Scientist: An arginine on a loop of cystatin A, our target, is surrounded by residues from both chains of the starting antibody Fv.

The target sequence is: MMPGGLTEAKPATPEIQEIANEVKPQLEEQTNQSFEEFEAVEYKTQVVAGINYYIKVRVGHNTYIHMKIFKPLPQQRQSLTLTGYQTDKSKEDELTGF

The starting design is: VH: QVQLVQSGAEVKKPGSSVKVSCKASGGSISVYTIHWVRQAPGQGLEWMGEIWAGAVYTDYNQRFKGRVTITADESTSTAYMELSSLRSEDTAVYYCARAKTLSLIYRIEIWGQGTLVTVSS VL: DIVMTQTPLSLSVTPGQPASISCRSSQSLLHSNGNNLLHWYLQKPGQSPQLLIYEASNRFSGVPDRFSGSGSGTDFTLKISRVEAEDVGVYYCMQDLQSPYTFGQGTKLEIK

Predicted starting complex, target first:
Amino acid sequence: MMPGGLTEAKPATPEIQEIANEVKPQLEEQTNQSFEEFEAVEYKTQVVAGINYYIKVRVGHNTYIHMKIFKPLPQQRQSLTLTGYQTDKSKEDELTGF
Amino acid sequence: QVQLVQSGAEVKKPGSSVKVSCKASGGSISVYTIHWVRQAPGQGLEWMGEIWAGAVYTDYNQRFKGRVTITADESTSTAYMELSSLRSEDTAVYYCARAKTLSLIYRIEIWGQGTLVTVSS
Amino acid sequence: DIVMTQTPLSLSVTPGQPASISCRSSQSLLHSNGNNLLHWYLQKPGQSPQLLIYEASNRFSGVPDRFSGSGSGTDFTLKISRVEAEDVGVYYCMQDLQSPYTFGQGTKLEIK
Repeated sequence: MMPGGLTEAKPATPEIQEIANEVKPQLEEQTNQSFEEFEAVEYKTQVVAGINYYIKVRVGHNTYIHMKIFKPLPQQRQSLTLTGYQTDKSKEDELTGF
Repeated sequence: QVQLVQSGAEVKKPGSSVKVSCKASGGSISVYTIHWVRQAPGQGLEWMGEIWAGAVYTDYNQRFKGRVTITADESTSTAYMELSSLRSEDTAVYYCARAKTLSLIYRIEIWGQGTLVTVSS
Repeated sequence: DIVMTQTPLSLSVTPGQPASISCRSSQSLLHSNGNNLLHWYLQKPGQSPQLLIYEASNRFSGVPDRFSGSGSGTDFTLKISRVEAEDVGVYYCMQDLQSPYTFGQGTKLEIK
């Protein structure tokens, strides 16, 4: 993986679902919503000083949210941070860099 | 349940190199760091370095800089440690270990079974 | 490098009695996030190390509650309230505040 490049979309894994779940409270607080469905379906990555994860999460019938999550390098000892989101996405909307 | 499975024991001559593999079964290594720790016979534990393949990040104990190279192959979920210019003092069990790096938790919690490397003439 | 010093280096304990192991670091292990980056491992005979206590006082999953950790800054203690035969092995403290990560010399616990 080359630094700075946004990868192609990949199917979500259990590990990606864990990342999504970790930031779910931040998303719920910022959107003032409670999500009963929260299934990561695909993701892209971008190497920075750490990694940005762009995760597409299904939250209802043909209703998706795109999340941007920052995971810092080990020495920083910082939690995953929800750094952005885009609501009201459909299954067909492609994950982009934002 | 993730397990770390290491390559088998090796007998090497002084001056040669060894490359030990560490395969994560049942999961990817891209979201974790893999550490290498060695233990000479009857001695304590010594940290050699770490890799976070997903972030293109490595860090080495300076004691081994120039002789140790840590790499990973994400497609096979395998990390490698190569130690060059072997000396008899490098005779040890070499462990790989995985640190959980989600959230604030950066702690080594899963260890491989160890690989005995014997350096003798 | 942060030097980790354990005492005692060897400990012989009657089953059912308590045990205490001290670990001192050459500099504070308290991170700005409020956590002490000090961990305890047990290596049973013939086995790989296993995590017991992380961040000074948190028991890892599956670790019996007879194990407890305490301390802050430069002075840390691992206590076993009632030693059992399965507790035999070598105990190591370890810091991961700064590279290189370092271990104490180890404390061998035996049953007498």

How do they meet?

Colleague: Every structure and outcome here is a computed prediction, untested by experiment. Numbering is sequential along each chain, and residues without VH or VL belong to the target. Your arginine, Arg77, forms a salt bridge with VL Asp96 and lies against VL His31, VL Leu37 and VH Tyr106. VH also covers Lys71 through Pro74 and an acidic helix bearing Glu15, Glu18 and Glu22. Each candidate is compared with the incumbent, the best design so far.

Scientist: The first candidate changes VH Val31 to Ile and VH Thr33 to Asp. The valine touches Glu15 and Tyr53, with a backbone hydrogen bond to Lys71, and the threonine grazes Pro74. Does the pair improve, impair or maintain binding?

Colleague: It likely maintains predicted binding, so the starting design stays. Isoleucine keeps the valine's contacts and aspartate rests against Pro74, but VH Ala55 leaves Ile51 and VH Tyr106 loses its hydrogen bond to Pro72. Gains and losses may cancel.

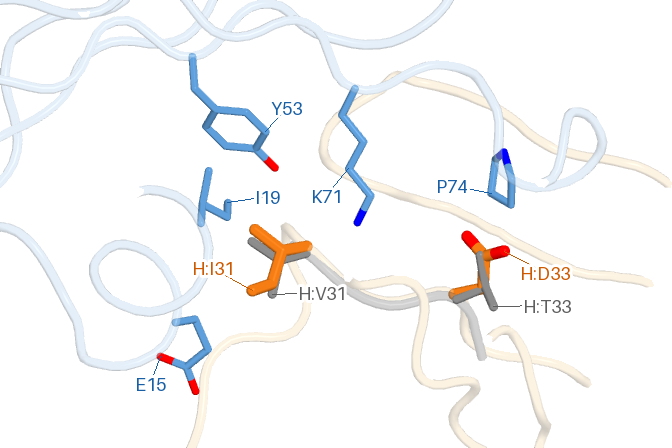
VH Val31 to Ile and VH Thr33 to Asp near Glu15, Tyr53, Lys71 and Pro74, with old side chains gray, new ones orange and target residues blue. Only one of the repeated predictions is pictured each time, with dashes for its possible hydrogen bonds; the text counts only contacts that most of the models share.

Scientist: How does VH Lys100 to Arg affect the favourability of binding? The lysine has no steady target contact.

Colleague: It is essentially unaffected in the prediction, and the mutation is dropped. Arginine forms a salt bridge with Glu18, perhaps offset by VH Tyr106 again losing its bond to Pro72.

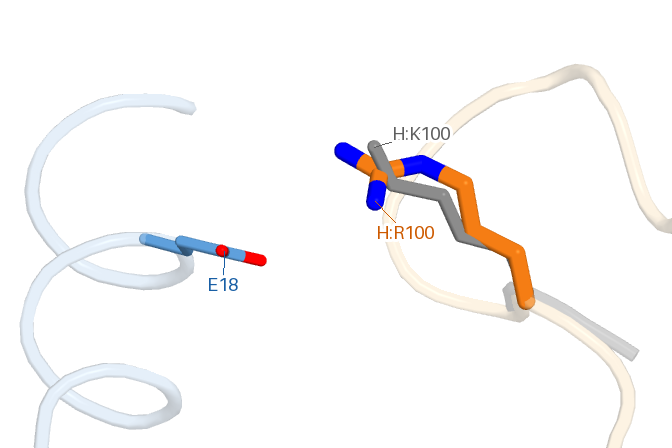
VH Lys100 to Arg beside Glu18.

Scientist: VH Thr101 hydrogen-bonds to Lys71. I wonder whether VH Thr101 to Asn makes a weaker binder.

Colleague: It is predicted to be stronger, in fact, and becomes the incumbent. Asparagine only brushes Lys71 and Pro74, but VH Tyr32 gains a hydrogen bond to Glu18 and VH Arg98 a salt bridge with Glu15. The benefit may be indirect, through better seating against the acidic helix.

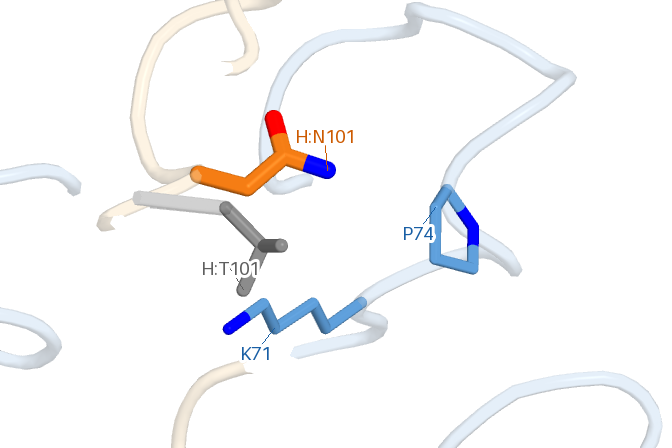
VH Thr101 to Asn near Lys71 and Pro74.

Scientist: VH Gly54 scarcely reaches Val47 and Ile51. With VH Gly54 to Ile, would binding get stronger?

Colleague: No, modelled binding stays about the same, and the incumbent holds. Isoleucine reaches Thr45, but losses elsewhere, including the VH Arg98 salt bridge, may cancel that gain.

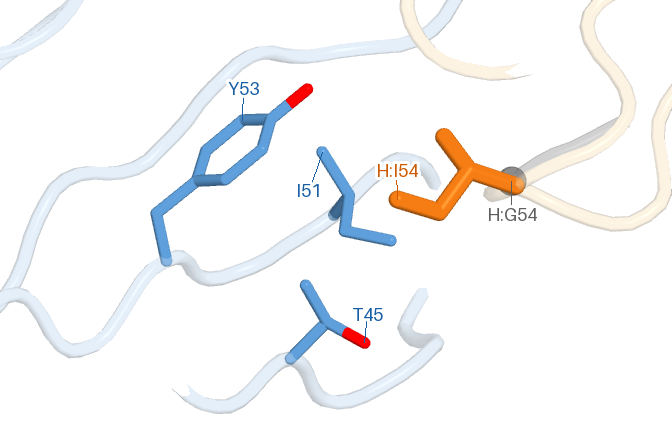
VH Gly54 to Ile with Thr45, Ile51 and Tyr53.

Scientist: Take VH Gly54 to Ala, together with VH Gly26 to Asp, where the glycine skims Pro14. Is that a worse binder than the incumbent?

Colleague: No, it is expected to bind about as well, and neither mutation is kept. Alanine makes only glancing contacts, and aspartate sits near the similarly charged Glu15. Hydrogen bonds are both gained and lost elsewhere, which may mask any repulsion.

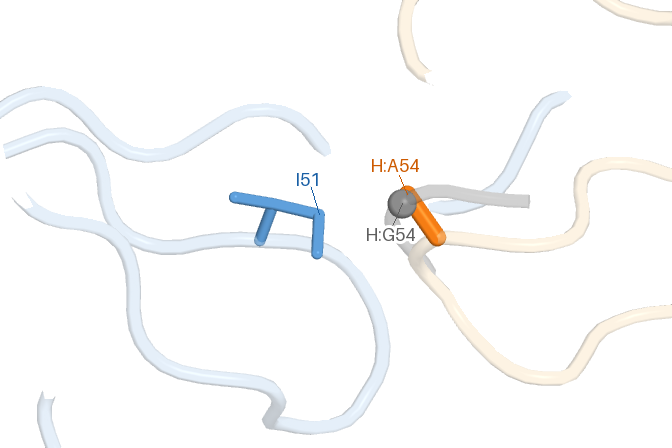
VH Gly54 to Ala beside Ile51.

Scientist: Next come VH Leu102 to His and VH Tyr106 to Trp. The leucine lies against Ile19 and Glu22, the tyrosine against Arg77. Beneficial, detrimental or neutral?

Colleague: Detrimental to predicted binding, so both are discarded. Histidine contacts Glu18 instead, while tryptophan covers Lys71 and Pro74 and hydrogen-bonds through its backbone to Arg77. Losing the hydrophobic contact with Ile19 may hurt, but either mutation could be responsible.

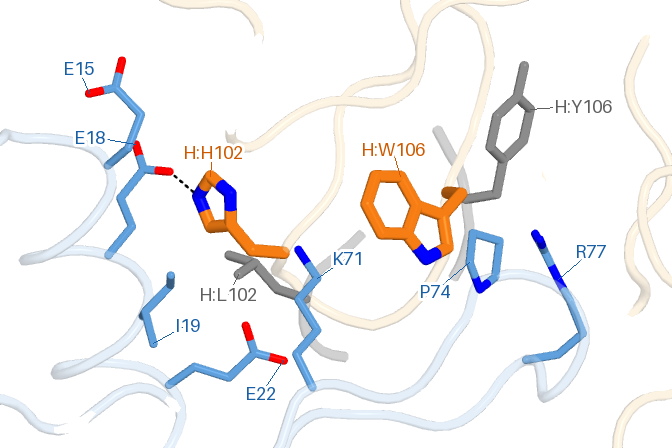
VH Leu102 to His and VH Tyr106 to Trp among Glu18, Ile19, Glu22, Lys71, Pro74 and Arg77.

Scientist: In the incumbent, VL Tyr101 hydrogen-bonds to Arg77. What is your estimate for VL Tyr101 to Trp?

Colleague: It likely maintains computed binding and is not adopted. Tryptophan gives up the bond and hardly meets Arg77, suggesting that this bond contributes little.

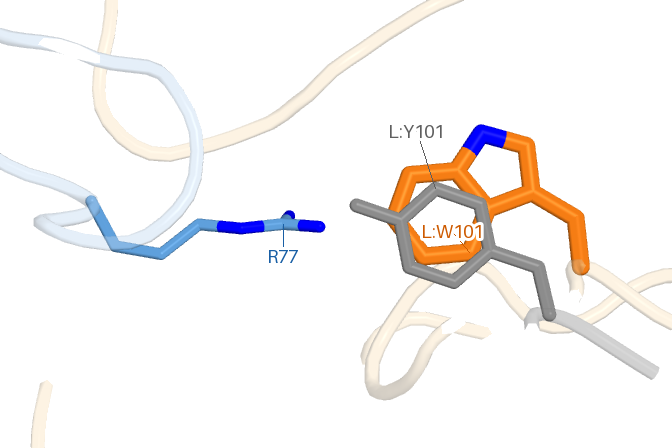
VL Tyr101 to Trp beside Arg77.

Scientist: And how does the favourability of binding respond to VL Tyr101 to Gln, replacing the same partner of Arg77?

Colleague: It is predicted to be about unchanged, so tyrosine stays. Glutamine only grazes Arg77, which gains hydrogen bonds with VL His31 and VL Leu97. An aromatic ring seems dispensable here.

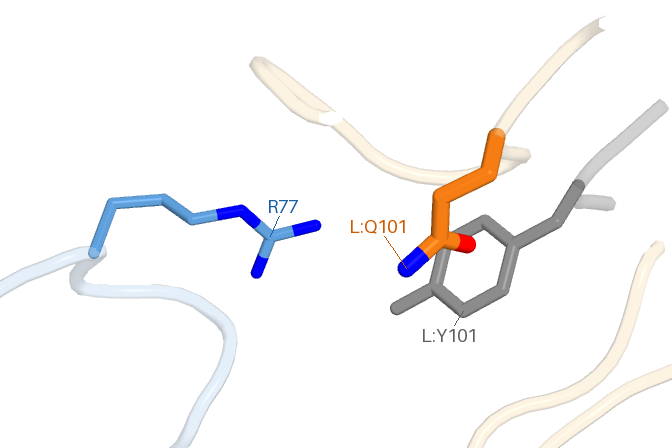
VL Tyr101 to Gln beside Arg77.

Scientist: Might VH Lys100 to Arg with VH Leu102 to Gln make a weaker binder? In this incumbent the lysine forms a salt bridge with Glu18, and the leucine touches Ile19 and Glu22.

Colleague: Yes, a weaker one by prediction, and the incumbent remains. Arginine finds no steady partner, and glutamine merely skims the helix. Both candidates that put a polar residue in place of this leucine fare worse, which suggests its hydrophobic contact matters, though neither changes it alone.

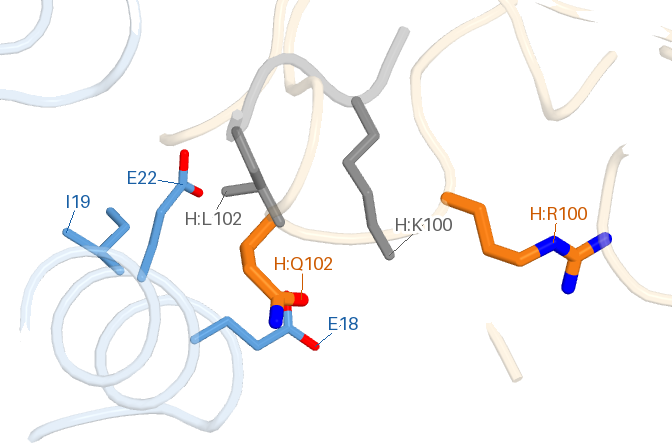
VH Leu102 to Gln and VH Lys100 to Arg near Glu18, Ile19 and Glu22, with the old binder laid onto the new pose.

Scientist: Suppose VH Lys100 to Arg comes with VH Ser103 to Gly. The lysine pairs with Glu18, and the serine hydrogen-bonds to Glu22. Would binding get stronger?

Colleague: Yes, it is predicted to get far stronger, and both mutations enter the incumbent. Arginine keeps the Glu18 salt bridge, glycine lightly touches Lys71, Arg77, Gln78 and Leu80, and VH Leu104 gains a backbone-to-backbone hydrogen bond with Gln78. Glycine's flexibility may let the loop settle there. Arginine alone is neutral in the starting design, but glycine is never tested alone, so the credit belongs to the pair.

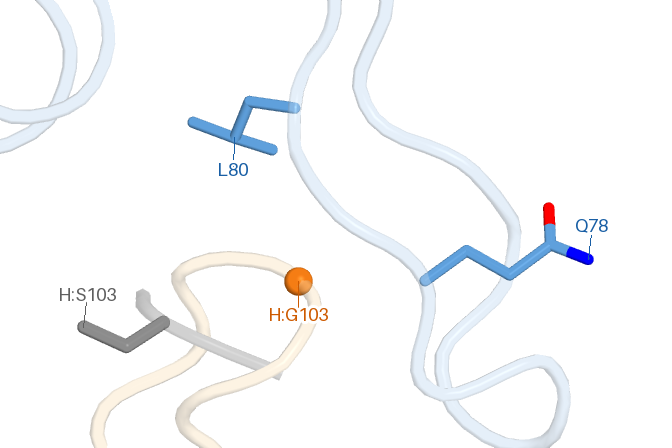
VH Ser103 to Gly near Gln78 and Leu80, with the old binder laid onto the new pose.

Scientist: VH Trp52 spans Gly50, Ile51 and Lys71 through Pro74. Is the binder worse after VH Trp52 to Asp?

Colleague: Yes, it is modelled to bind worse, so tryptophan stays. Of those contacts, aspartate keeps only Pro74. A small charged group probably cannot replace a broad ring on this largely nonpolar patch.

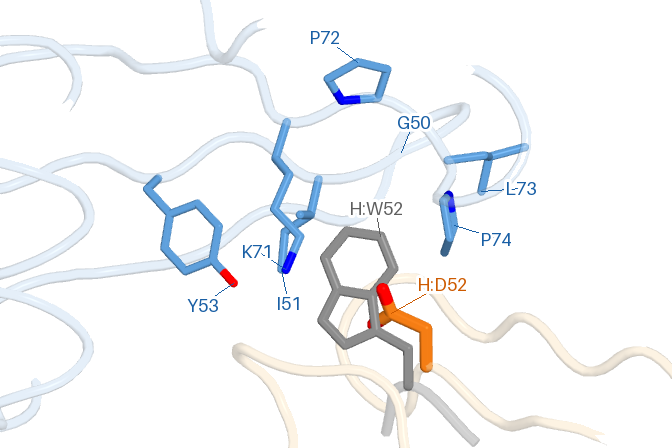
VH Trp52 to Asp with Gly50, Ile51 and Lys71 through Pro74.

Scientist: VH Asn101 now rests against Lys71 and hydrogen-bonds to it through its backbone. Which label fits VH Asn101 to Tyr: beneficial, detrimental or neutral?

Colleague: Strongly detrimental in the prediction, and asparagine is retained. Tyrosine keeps those contacts, adds Pro72, Leu73 and Pro74, and hydrogen-bonds to the backbone of the first two. However, VH Ser28, VH Val31 and VH Tyr32 lose contacts with Glu15, Ile16 and Glu18, respectively. The bulky ring may gain its local contacts by tilting the binder off the helix.

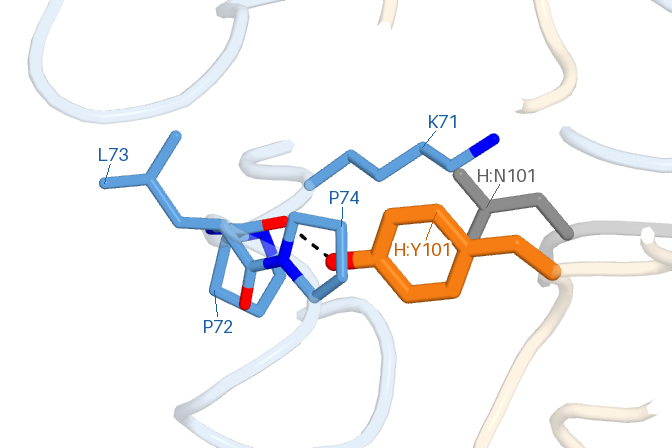
VH Asn101 to Tyr beside Lys71, Pro72, Leu73 and Pro74.

Scientist: The backbone of VH Ser28 hydrogen-bonds to Glu15. Does VH Ser28 to Glu improve, impair or maintain binding?

Colleague: It likely impairs computed binding and is set aside. Glutamate keeps that bond and touches Thr13 and Glu15, but brings two negative charges together. VH Leu104 also loses its bond with Gln78, and either effect could contribute.

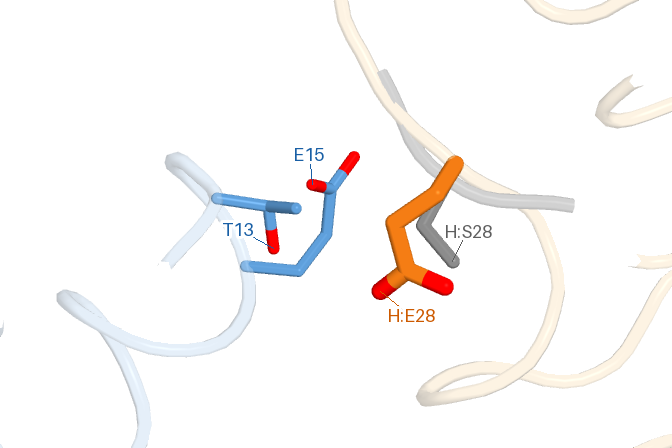
VH Ser28 to Glu near Thr13 and Glu15.

Scientist: What happens to the favourability of binding with VH Val56 to Met and VL Leu37 to Trp? The valine just reaches Val47, and the leucine lies against Arg77.

Colleague: It is expected to stay level, so neither is carried forward. Methionine makes fuller contact with Val47 and tryptophan still meets Arg77, but VH Tyr106 no longer lies against that arginine. The extra bulk seems to trade one contact for another.

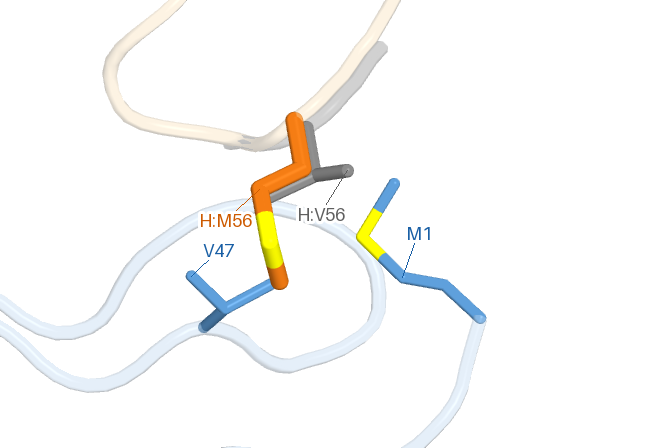
VH Val56 to Met near Met1 and Val47.

Scientist: Could you tell me whether VH Thr33 to Pro weakens the binder? The threonine only grazes Pro74.

Colleague: It strengthens predicted binding, and this candidate becomes the incumbent. Proline has no steady target contact, while VH Tyr57 gains packing and a hydrogen bond with Gln75. Those also appear in candidates that do not improve, so contacts alone don't explain the result. Proline may stiffen its loop in a useful shape.

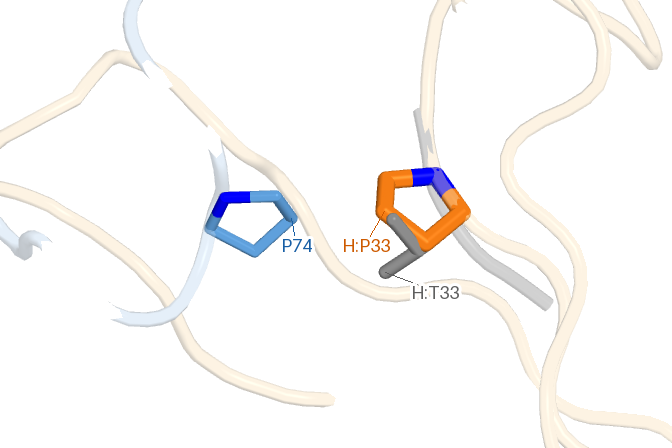
VH Thr33 to Pro near Pro74.

Scientist: Which design is best overall?

Colleague: This one, predicted to bind far better than the start. It carries VH Thr33 to Pro, VH Lys100 to Arg, VH Thr101 to Asn and VH Ser103 to Gly.

Its sequence is: VH: QVQLVQSGAEVKKPGSSVKVSCKASGGSISVYPIHWVRQAPGQGLEWMGEIWAGAVYTDYNQRFKGRVTITADESTSTAYMELSSLRSEDTAVYYCARARNLGLIYRIEIWGQGTLVTVSS VL: DIVMTQTPLSLSVTPGQPASISCRSSQSLLHSNGNNLLHWYLQKPGQSPQLLIYEASNRFSGVPDRFSGSGSGTDFTLKISRVEAEDVGVYYCMQDLQSPYTFGQGTKLEIK

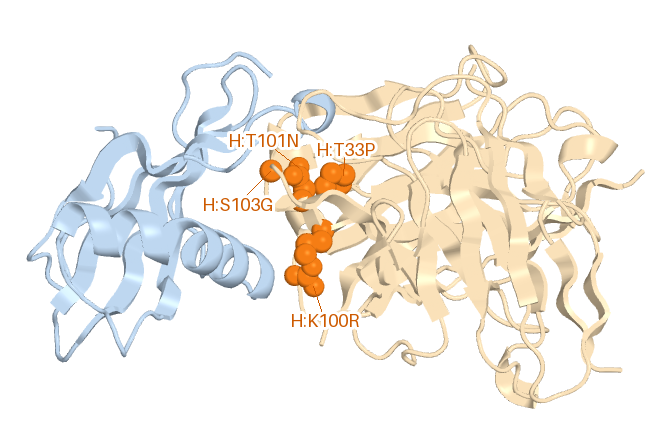
The final complex, with the target pale blue, the binder pale orange and side chains that differ from the start as orange spheres.

Scientist: So what does cystatin A want from a binder?

Colleague: Along the acidic helix, the predictions favour positive charges, with VH Arg98 at Glu15 and VH Arg100 at Glu18, plus a hydrogen bond from VH Tyr32 and hydrophobic VH Leu102 against Ile19. They favour the broad ring of VH Trp52 over Ile51, Leu73 and Pro74. Arg77 stays paired with acidic VL Asp96 and flanked by VL His31, VL Leu37 and VH Tyr106.

They also favour compact residues that may shape the loops: proline at VH 33, asparagine at VH 101 and, alongside VH Arg100, glycine at VH 103. Extra bulk at VH 54, VH 56, VL 37 or VL 101 brings no evident gain. They disfavour glutamate at VH 28, aspartate at VH 52, a large ring at VH 101 and probably polar residues at VH 102.